Side-chain swaps in a minibinder for an OmpR/PhoB-type domain

The binder covers an arginine-rich helix, a neighbouring strand and a long, partly hydrophobic loop on its target, an OmpR/PhoB-type domain-containing protein from a Ktedonobacteraceae bacterium. All structures and binding outcomes here are computed predictions, not measurements.

Target sequence: MSQQFKYFQLHPLLAETTHLILNYDQGILSLVVGEEILEQQLLSPSEMYVIDALLKNYPEYCPYEAVLAAMTGKSIDACREKVLWGLEEGTVDVVMRPVRNLLGRCRLKLRPFGIEIKSLVHMGYLLVPLKRKSGARVNFSTLERVEKK

Starting binder, with 79 residues and three helices: MLTPKELARKNRDEFLRFIKKEGLLEGKGFLYYENELREYFADFLEQLYPDVSEKDIDYAVYVFMQEVEEAEERALRRR

Predicted complex (target, then binder):
């Protein structure tokens, strides 16, 4: 029996009363608190598969090969071989290049939920809480203003 | 009115000069600084354009990251 949707509670990424619902048939990701839907995003098929892989691995990072497999539909073993080769050769950036635009779009889709995708060098990607602006910020006020053309 | 793409492009070079001048990154490859570049560029734009929506800032950051990655790739291809 195929699953049409899945619930993700994601502690402590989200509060205990909060969860995400992914509707696989429609590609809709919803943020739910209690019985209220607070946010929804429409996902392309590729975005859905990659975000699903990220959600399934939380609280662990999602390894490079899992993201590649989600995007390409190729076996996890084939993707793992490419990633291991890239790591040995120092070319993992080249191996992961095909997914970078898609990951950027996934980041845009997840930000309304308060979720960020953090890159873990040589490992993969981890879902983390979106930072608040009130933290320690870089001070740009010392820049001389360049006239805007 | 600046589009998010124009916002990213108009501010990219000044931001990168500031980051280099202040030594905020260690000069390693793009993949190593990916998280910091996104965070710092977002902060940079928010400070310069407090009236621009968070959504437009986020999209500008997305464009910026794509273009920095493409520029780094071109630099690596030169022999």
């Amino acid at each position: 029996m195929s699953q049409q949707f899945k619930y993700f509670q994601l502690h402590p990424l989200l509060a205990e009363t909060t969860h995400l619902i992914l509707n696989y048939d429609q590609g809709i990701l919803s943020l739910v608190v209690g019985e209220e839907i607070l946010e929804q995003q429409l996902l392309s098929p590729s975005e859905m598969y990659v975000i699903d892989a990220l959600l399934k691995n939380y609280p662990e990072y999602c390894p490079y090969e899992a993201v590649l497999a989600a995007m390409t539909g190729k076996s996890i073993d084939a993707c793992r071989e490419k990633v291991l080769w890239g790591l040995e050769e120092g070319t993992v950036d080249v191996v992961m290049r095909p997914v970078r635009n898609l990951l950027g779009r996934c980041r845009l889709k997840l930000r309304p939920f308060g979720i960020e995708i953090k890159s873990l060098v040589h490992m993969g990607y981890l879902l983390v809480p979106l930072k608040r602006k009130s933290g320690a910020r870089v001070n740009f006020s010392t820049l001389e203003r360049v006239e805007k053309k | 009115m600046l589009t998010p793409k124009e916002l990213a492009r108009k501010n990219r070079d000044e931001f990168l000069r500031f980051i280099k001048k202040e030594g905020l990154l260690e000069g390693k490859g793009f993949l190593y600084y990916e998280n910091e570049l996104r965070e710092y560029f977002a902060d940079f734009l928010e400070q310069l354009y407090p009236d621009v929506s968070e959504k437009d800032i986020d999209y500008a950051v997305y464009v910026f990251m794509q273009e920095v990655e493409e520029a780094e790739e071109r630099a690596l291809r030169r022999r």

Each mutant carries two swaps in the binder and is compared with its parent, the best design so far, called the incumbent.

1. Q: In helix 2, Glu34 forms a salt bridge with target Arg107, and both it and Asn35 hydrogen-bond to target Ser119. What does Glu34Asp + Asn35Ile do?
A: Computed binding goes down sharply, and the binder cannot be placed reliably. Aspartate may fall short of its partners, and isoleucine's side chain cannot hydrogen-bond.

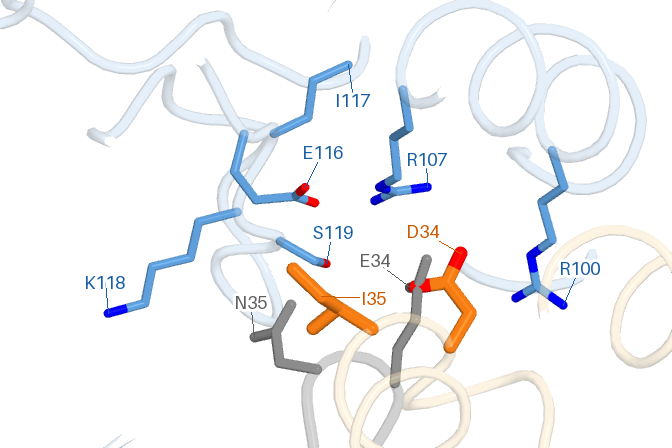
Glu34Asp + Asn35Ile, with old side chains gray, new ones orange and target residues, including Arg107 and Ser119, blue. Each close-up shows one of several predicted models, with close polar atoms joined by dashes; the text counts only contacts that most of the models share.

2. Q: Gln47 in helix 2 hydrogen-bonds to the target backbone at Val138 and Phe140, while Glu54 in helix 3 only grazes the target. What about Gln47Leu + Glu54Tyr?
A: Predicted affinity is essentially unchanged, so the incumbent stays. Leu47 lies against target Phe140 and Val146, and Tyr54 against target Arg132. New packing may offset the lost hydrogen bonds.

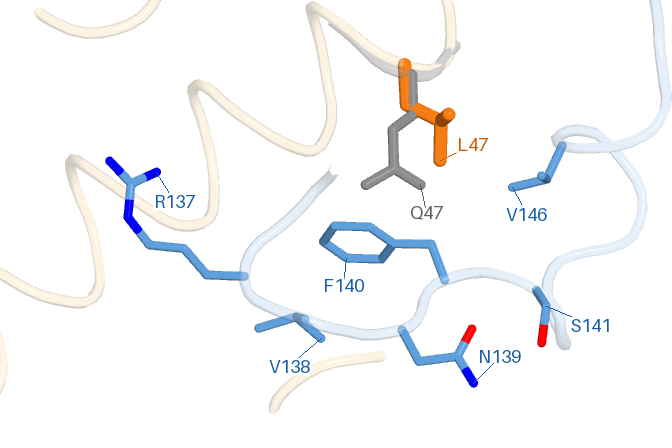
Gln47Leu beside target Val138, Phe140 and Val146.

3. Q: Loop residue Leu24 touches target Val138, and Phe44 in helix 2 meets target Phe140 and Leu143. How does Leu24Tyr + Phe44Ile fare?
A: Predicted affinity decreases greatly. The binder shifts, and neither new residue keeps a stable target contact. This hydrophobic patch probably depends on side-chain shape.

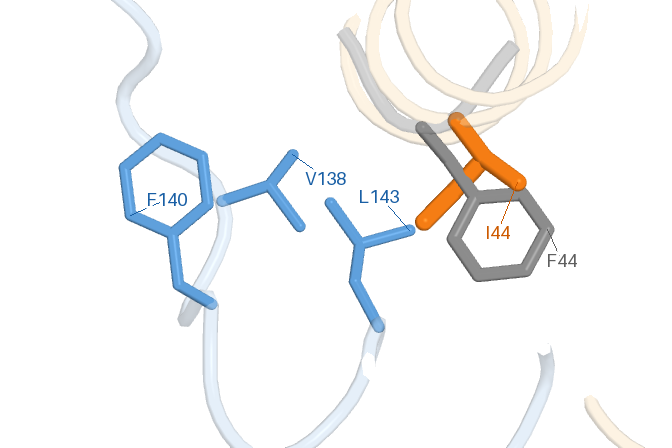
Phe44Ile with target Val138, Phe140 and Leu143.

4. Q: In helix 2, Arg38 lies against target Arg107 despite their like charges, and Glu46 pairs with target Lys133 and Arg137. What follows from Arg38Ser + Glu46Phe?
A: Computed binding goes far down. Ser38 makes no lasting contact, and Phe46 merely brushes target Arg132. Lost packing and salt bridges may outweigh any relief from repulsion.

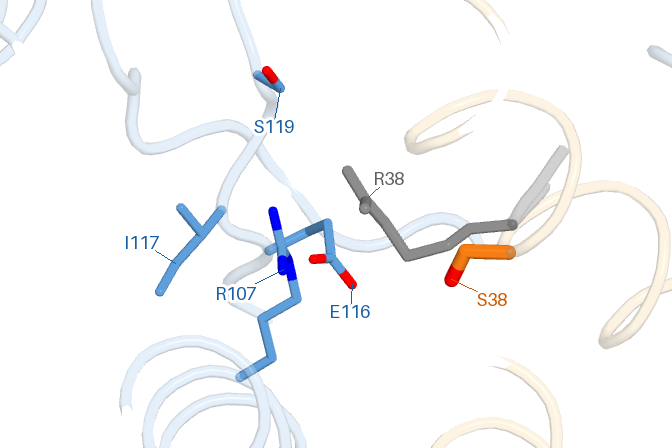
Arg38Ser near target Arg107 and Glu116.

5. Q: Phe18 in helix 1 contacts target Val138, Phe140 and Leu143, and Tyr40 in helix 2 touches the same valine. What happens with Phe18Tyr + Tyr40Ala?
A: Predicted affinity decreases. Tyr18 loses target Phe140, Ala40 scarcely reaches it, and binder Leu24 parts from the valine. The hydrophobic cluster seems less well filled.

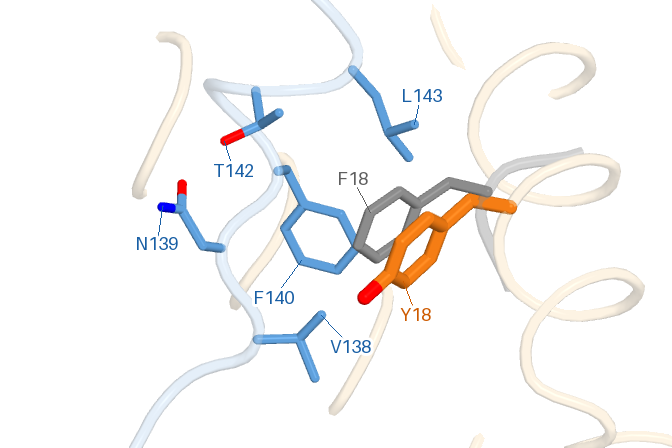
Phe18Tyr with target Val138, Phe140 and Leu143.

6. Q: In helix 2, Glu39 pairs with target Lys131, and Gln47 bonds to the target loop's backbone. Where does Glu39Pro + Gln47Lys lead?
A: To a large decrease in predicted affinity. Pro39 touches target Ser134 and Lys47 touches target Phe140, but the old polar links vanish, along with salt bridges to target Arg137 and Arg100. Proline may distort the helix, and lysine may suit this basic surface poorly.

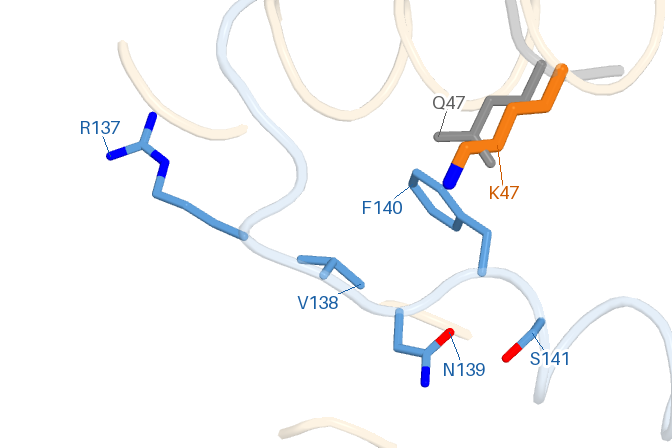
Gln47Lys beside target Arg137, Val138 and Phe140.

7. Q: Arg38 rests on target Arg107, and Leu48, ending helix 2, on target Arg145. What comes of Arg38Tyr + Leu48Lys?
A: Computed binding goes down steeply. Tyr38 keeps the contact, whereas Lys48 has no consistent partner, perhaps because target Arg145 repels it.

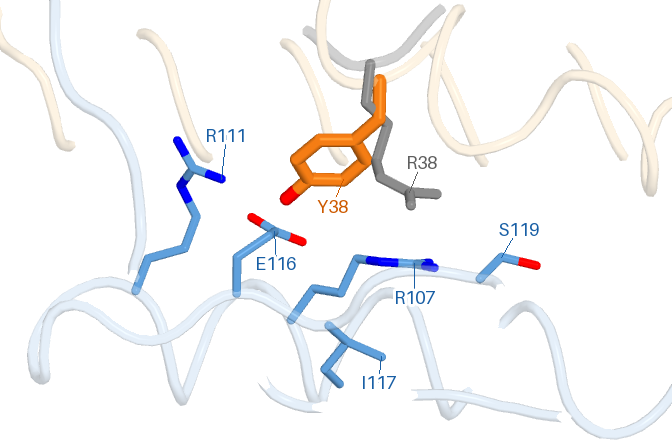
Arg38Tyr near target Arg107, Arg111 and Glu116.

8. Q: Leu31 in helix 2 touches target Asp93, and Arg38 adjoins target Arg107. How does Leu31Lys + Arg38Gln compare?
A: Predicted affinity decreases markedly. Lys31 gains a salt bridge to target Asp93 and Gln38 keeps its contact, but binder Asp43 and Glu46 lose their bridges to target Arg137. Those losses may outweigh the gain.

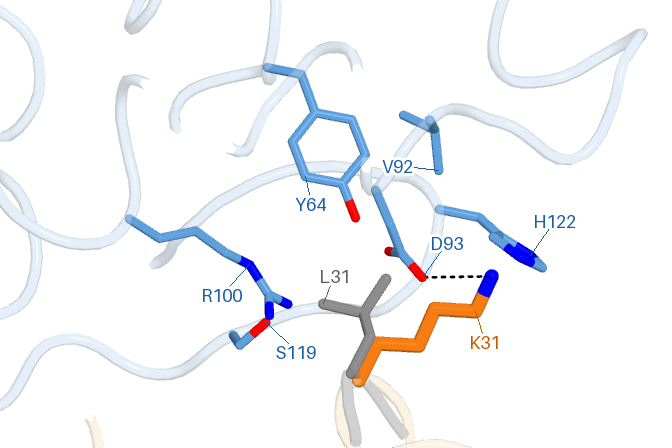
Leu31Lys with target Tyr64, Val92 and Asp93.

9. Q: Phe44 sits against target Phe140 and Leu143, and Glu69 in helix 3 pairs with target Arg100. What does Phe44Met + Glu69Asp do?
A: Computed binding goes up, and this mutant becomes the incumbent. Met44 keeps both hydrophobic partners. Asp69 bridges target Arg97 and Arg100, while binder Glu73 loses its bridge to the former. Flexible packing or the double charge pairing may help, but the two swaps cannot be separated.

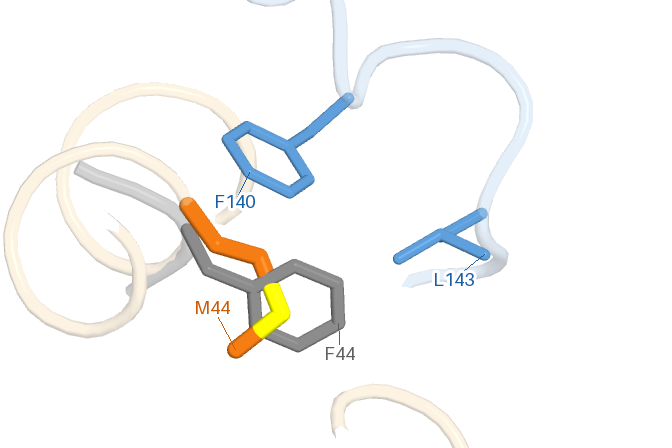
Phe44Met beside target Phe140 and Leu143.

10. Q: Loop residue Pro50 grazes target Arg145. Tyr62 in helix 3 hydrogen-bonds to target Asn101 and covers target Gly104, Arg105 and Leu108. What about Pro50Asp + Tyr62Asp?
A: Predicted affinity decreases sharply, with no dependable binding arrangement. A small acid probably cannot replace a ring lying over the space that glycine leaves, and losing proline may loosen the loop.

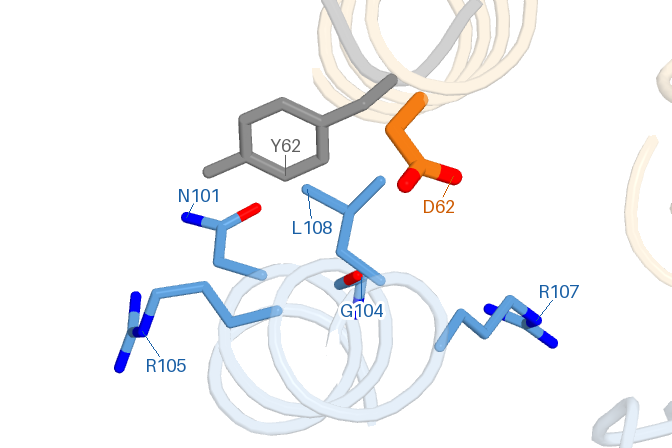
Tyr62Asp with target Asn101, Gly104 and Leu108.

11. Q: Tyr62 lies on the target helix, while Leu76, late in helix 3, hardly reaches target Arg97. How does Tyr62Gln + Leu76Glu fare?
A: Computed binding goes down. Gln62 keeps target Gly104 and Leu108 but loses Asn101 and Arg105. Glu76 forms a salt bridge with target Arg97, apparently too little to make up for the ring.

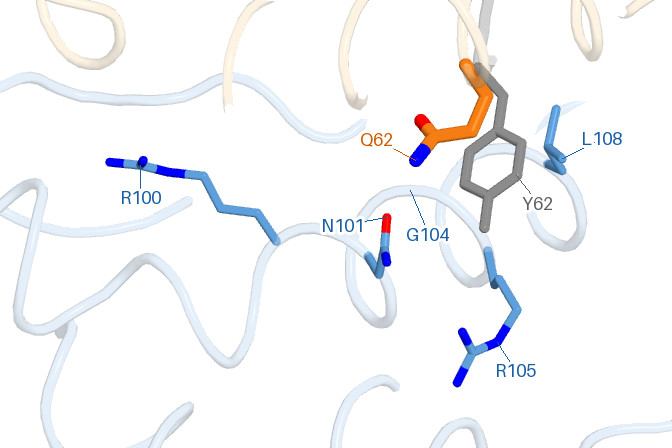
Tyr62Gln with target Asn101, Gly104, Arg105 and Leu108.

12. Q: Leu2, near the binder's N-terminus, brushes target Val146 and Lys148, and Glu73 in helix 3 leans on target Arg97. What follows from Leu2Lys + Glu73Gln?
A: A large decrease in predicted affinity. Gln73 keeps its contact, Lys2 holds none, and binder Phe15 and Phe18 lose target Phe140. Both swaps make the binder more positive, which may disfavor this basic site.

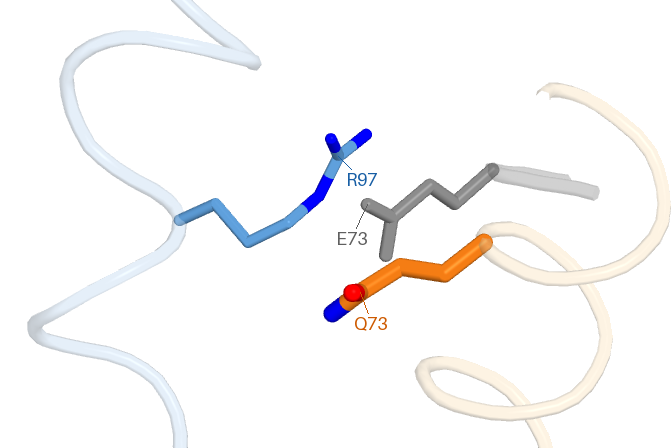
Glu73Gln beside target Arg97.

13. Q: Glu34 pairs with target Arg107 and touches target Ser119, while Glu54 has no regular partner. What happens with Glu34Lys + Glu54Asp?
A: Computed binding goes far down, and the binder's placement becomes uncertain. Reversing the charge opposite an arginine is the likelier cause.

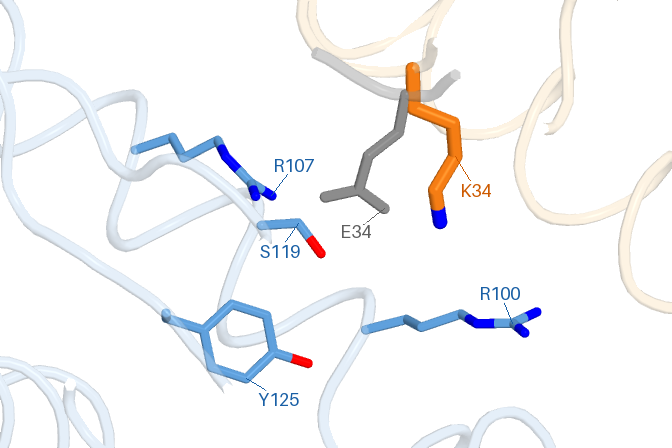
Glu34Lys near target Arg100, Arg107 and Ser119.

14. Q: Glu34 bridges to target Arg107. Leu48 now touches target Leu143 and bonds through its backbone to target Arg145. What does Glu34Gln + Leu48Phe bring?
A: Predicted affinity decreases greatly. Phe48 contacts target Phe140, Leu143 and Arg145, but Gln34 loses the salt bridge, and binder Tyr49 and Asp51 lose target Arg145. The missing charge, crowding by the ring, or both may be responsible.

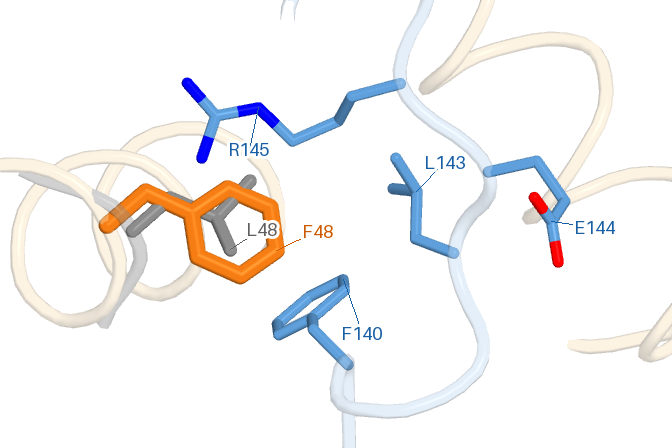
Leu48Phe with target Phe140, Leu143 and Arg145.

15. Q: Gly29, in the loop before helix 2, has no stable target contact, and Leu31 touches target Asp93 and Val121. How does Gly29Pro + Leu31Phe compare?
A: Predicted affinity increases, and both swaps join the incumbent. Phe31 settles against target Tyr64, Val92 and Asp93, while Pro29 still has no partner. The ring may fill this patch better, and proline may stiffen the loop.

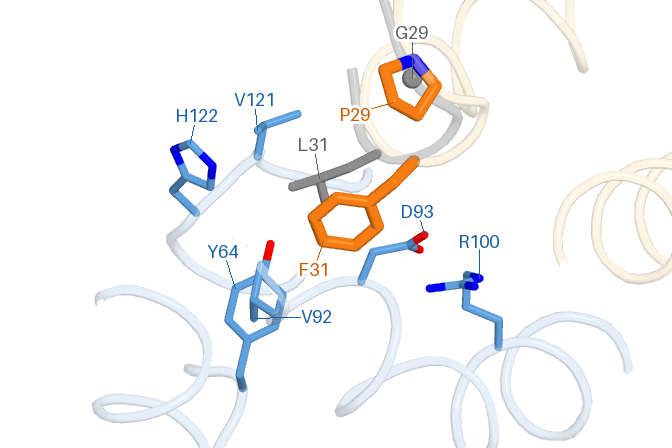
Gly29Pro + Leu31Phe with target Tyr64, Val92 and Asp93.

16. Q: Lys21 in helix 1 makes no lasting target contact. Tyr32 in helix 2 rests on target Val121 and His122, hydrogen-bonding to the latter. What comes of Lys21Arg + Tyr32Asp?
A: Computed binding goes down. Arg21 just reaches target Leu143, and Asp32 keeps only target Val121. Losing the histidine contact is a plausible reason.

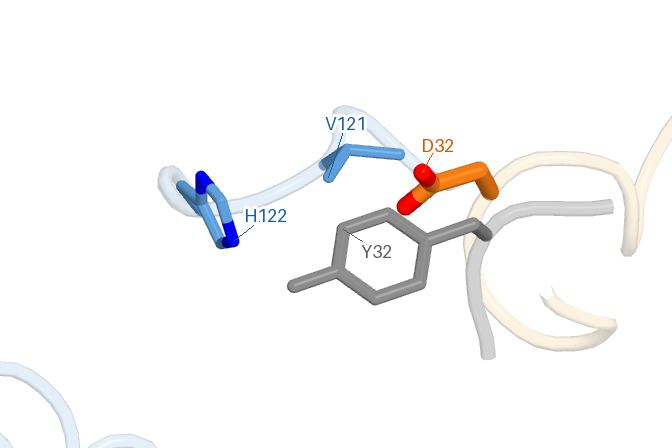
Tyr32Asp beside target Val121 and His122.

The best design overall carries Gly29Pro + Leu31Phe + Phe44Met + Glu69Asp. Its predicted affinity exceeds that of the start, and its interface is modelled with confidence.

Final sequence: MLTPKELARKNRDEFLRFIKKEGLLEGKPFFYYENELREYFADMLEQLYPDVSEKDIDYAVYVFMQEVDEAEERALRRR

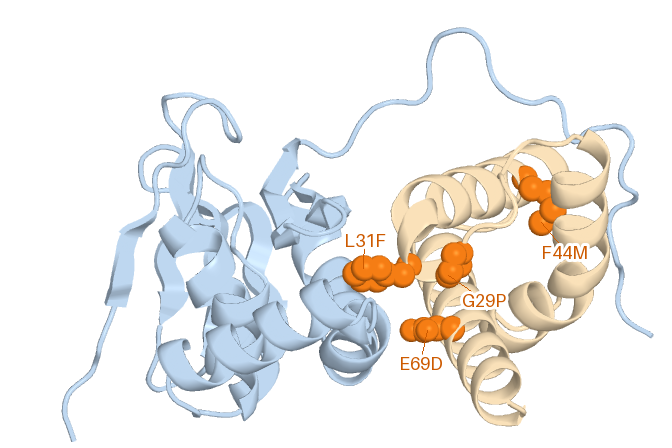
The final complex, with the target pale blue, the binder pale orange and the changed side chains as orange spheres.

Because swaps come in pairs, what this target wants at any single position is an inference. Along its basic helix, the predictions favor binder acids: Glu34 opposite target Arg107, and Asp69 opposite target Arg97 and Arg100. They also favor aromatic rings, with Phe31 by target Tyr64 and Val92, Tyr32 by target His122, and Tyr62 over target Gly104. The target's Val138, Phe140 and Leu143 call for closely fitted, largely nonpolar side chains, supplied by binder Phe18, Leu24, Tyr40, Met44 and Leu48.

The predictions argue against adding positive charge, shrinking the interface rings or putting proline inside helix 2. Every mutant that replaces binder Glu34, Arg38 or Leu48 loses much computed binding, so all three are best kept, even though Arg38 faces a like charge.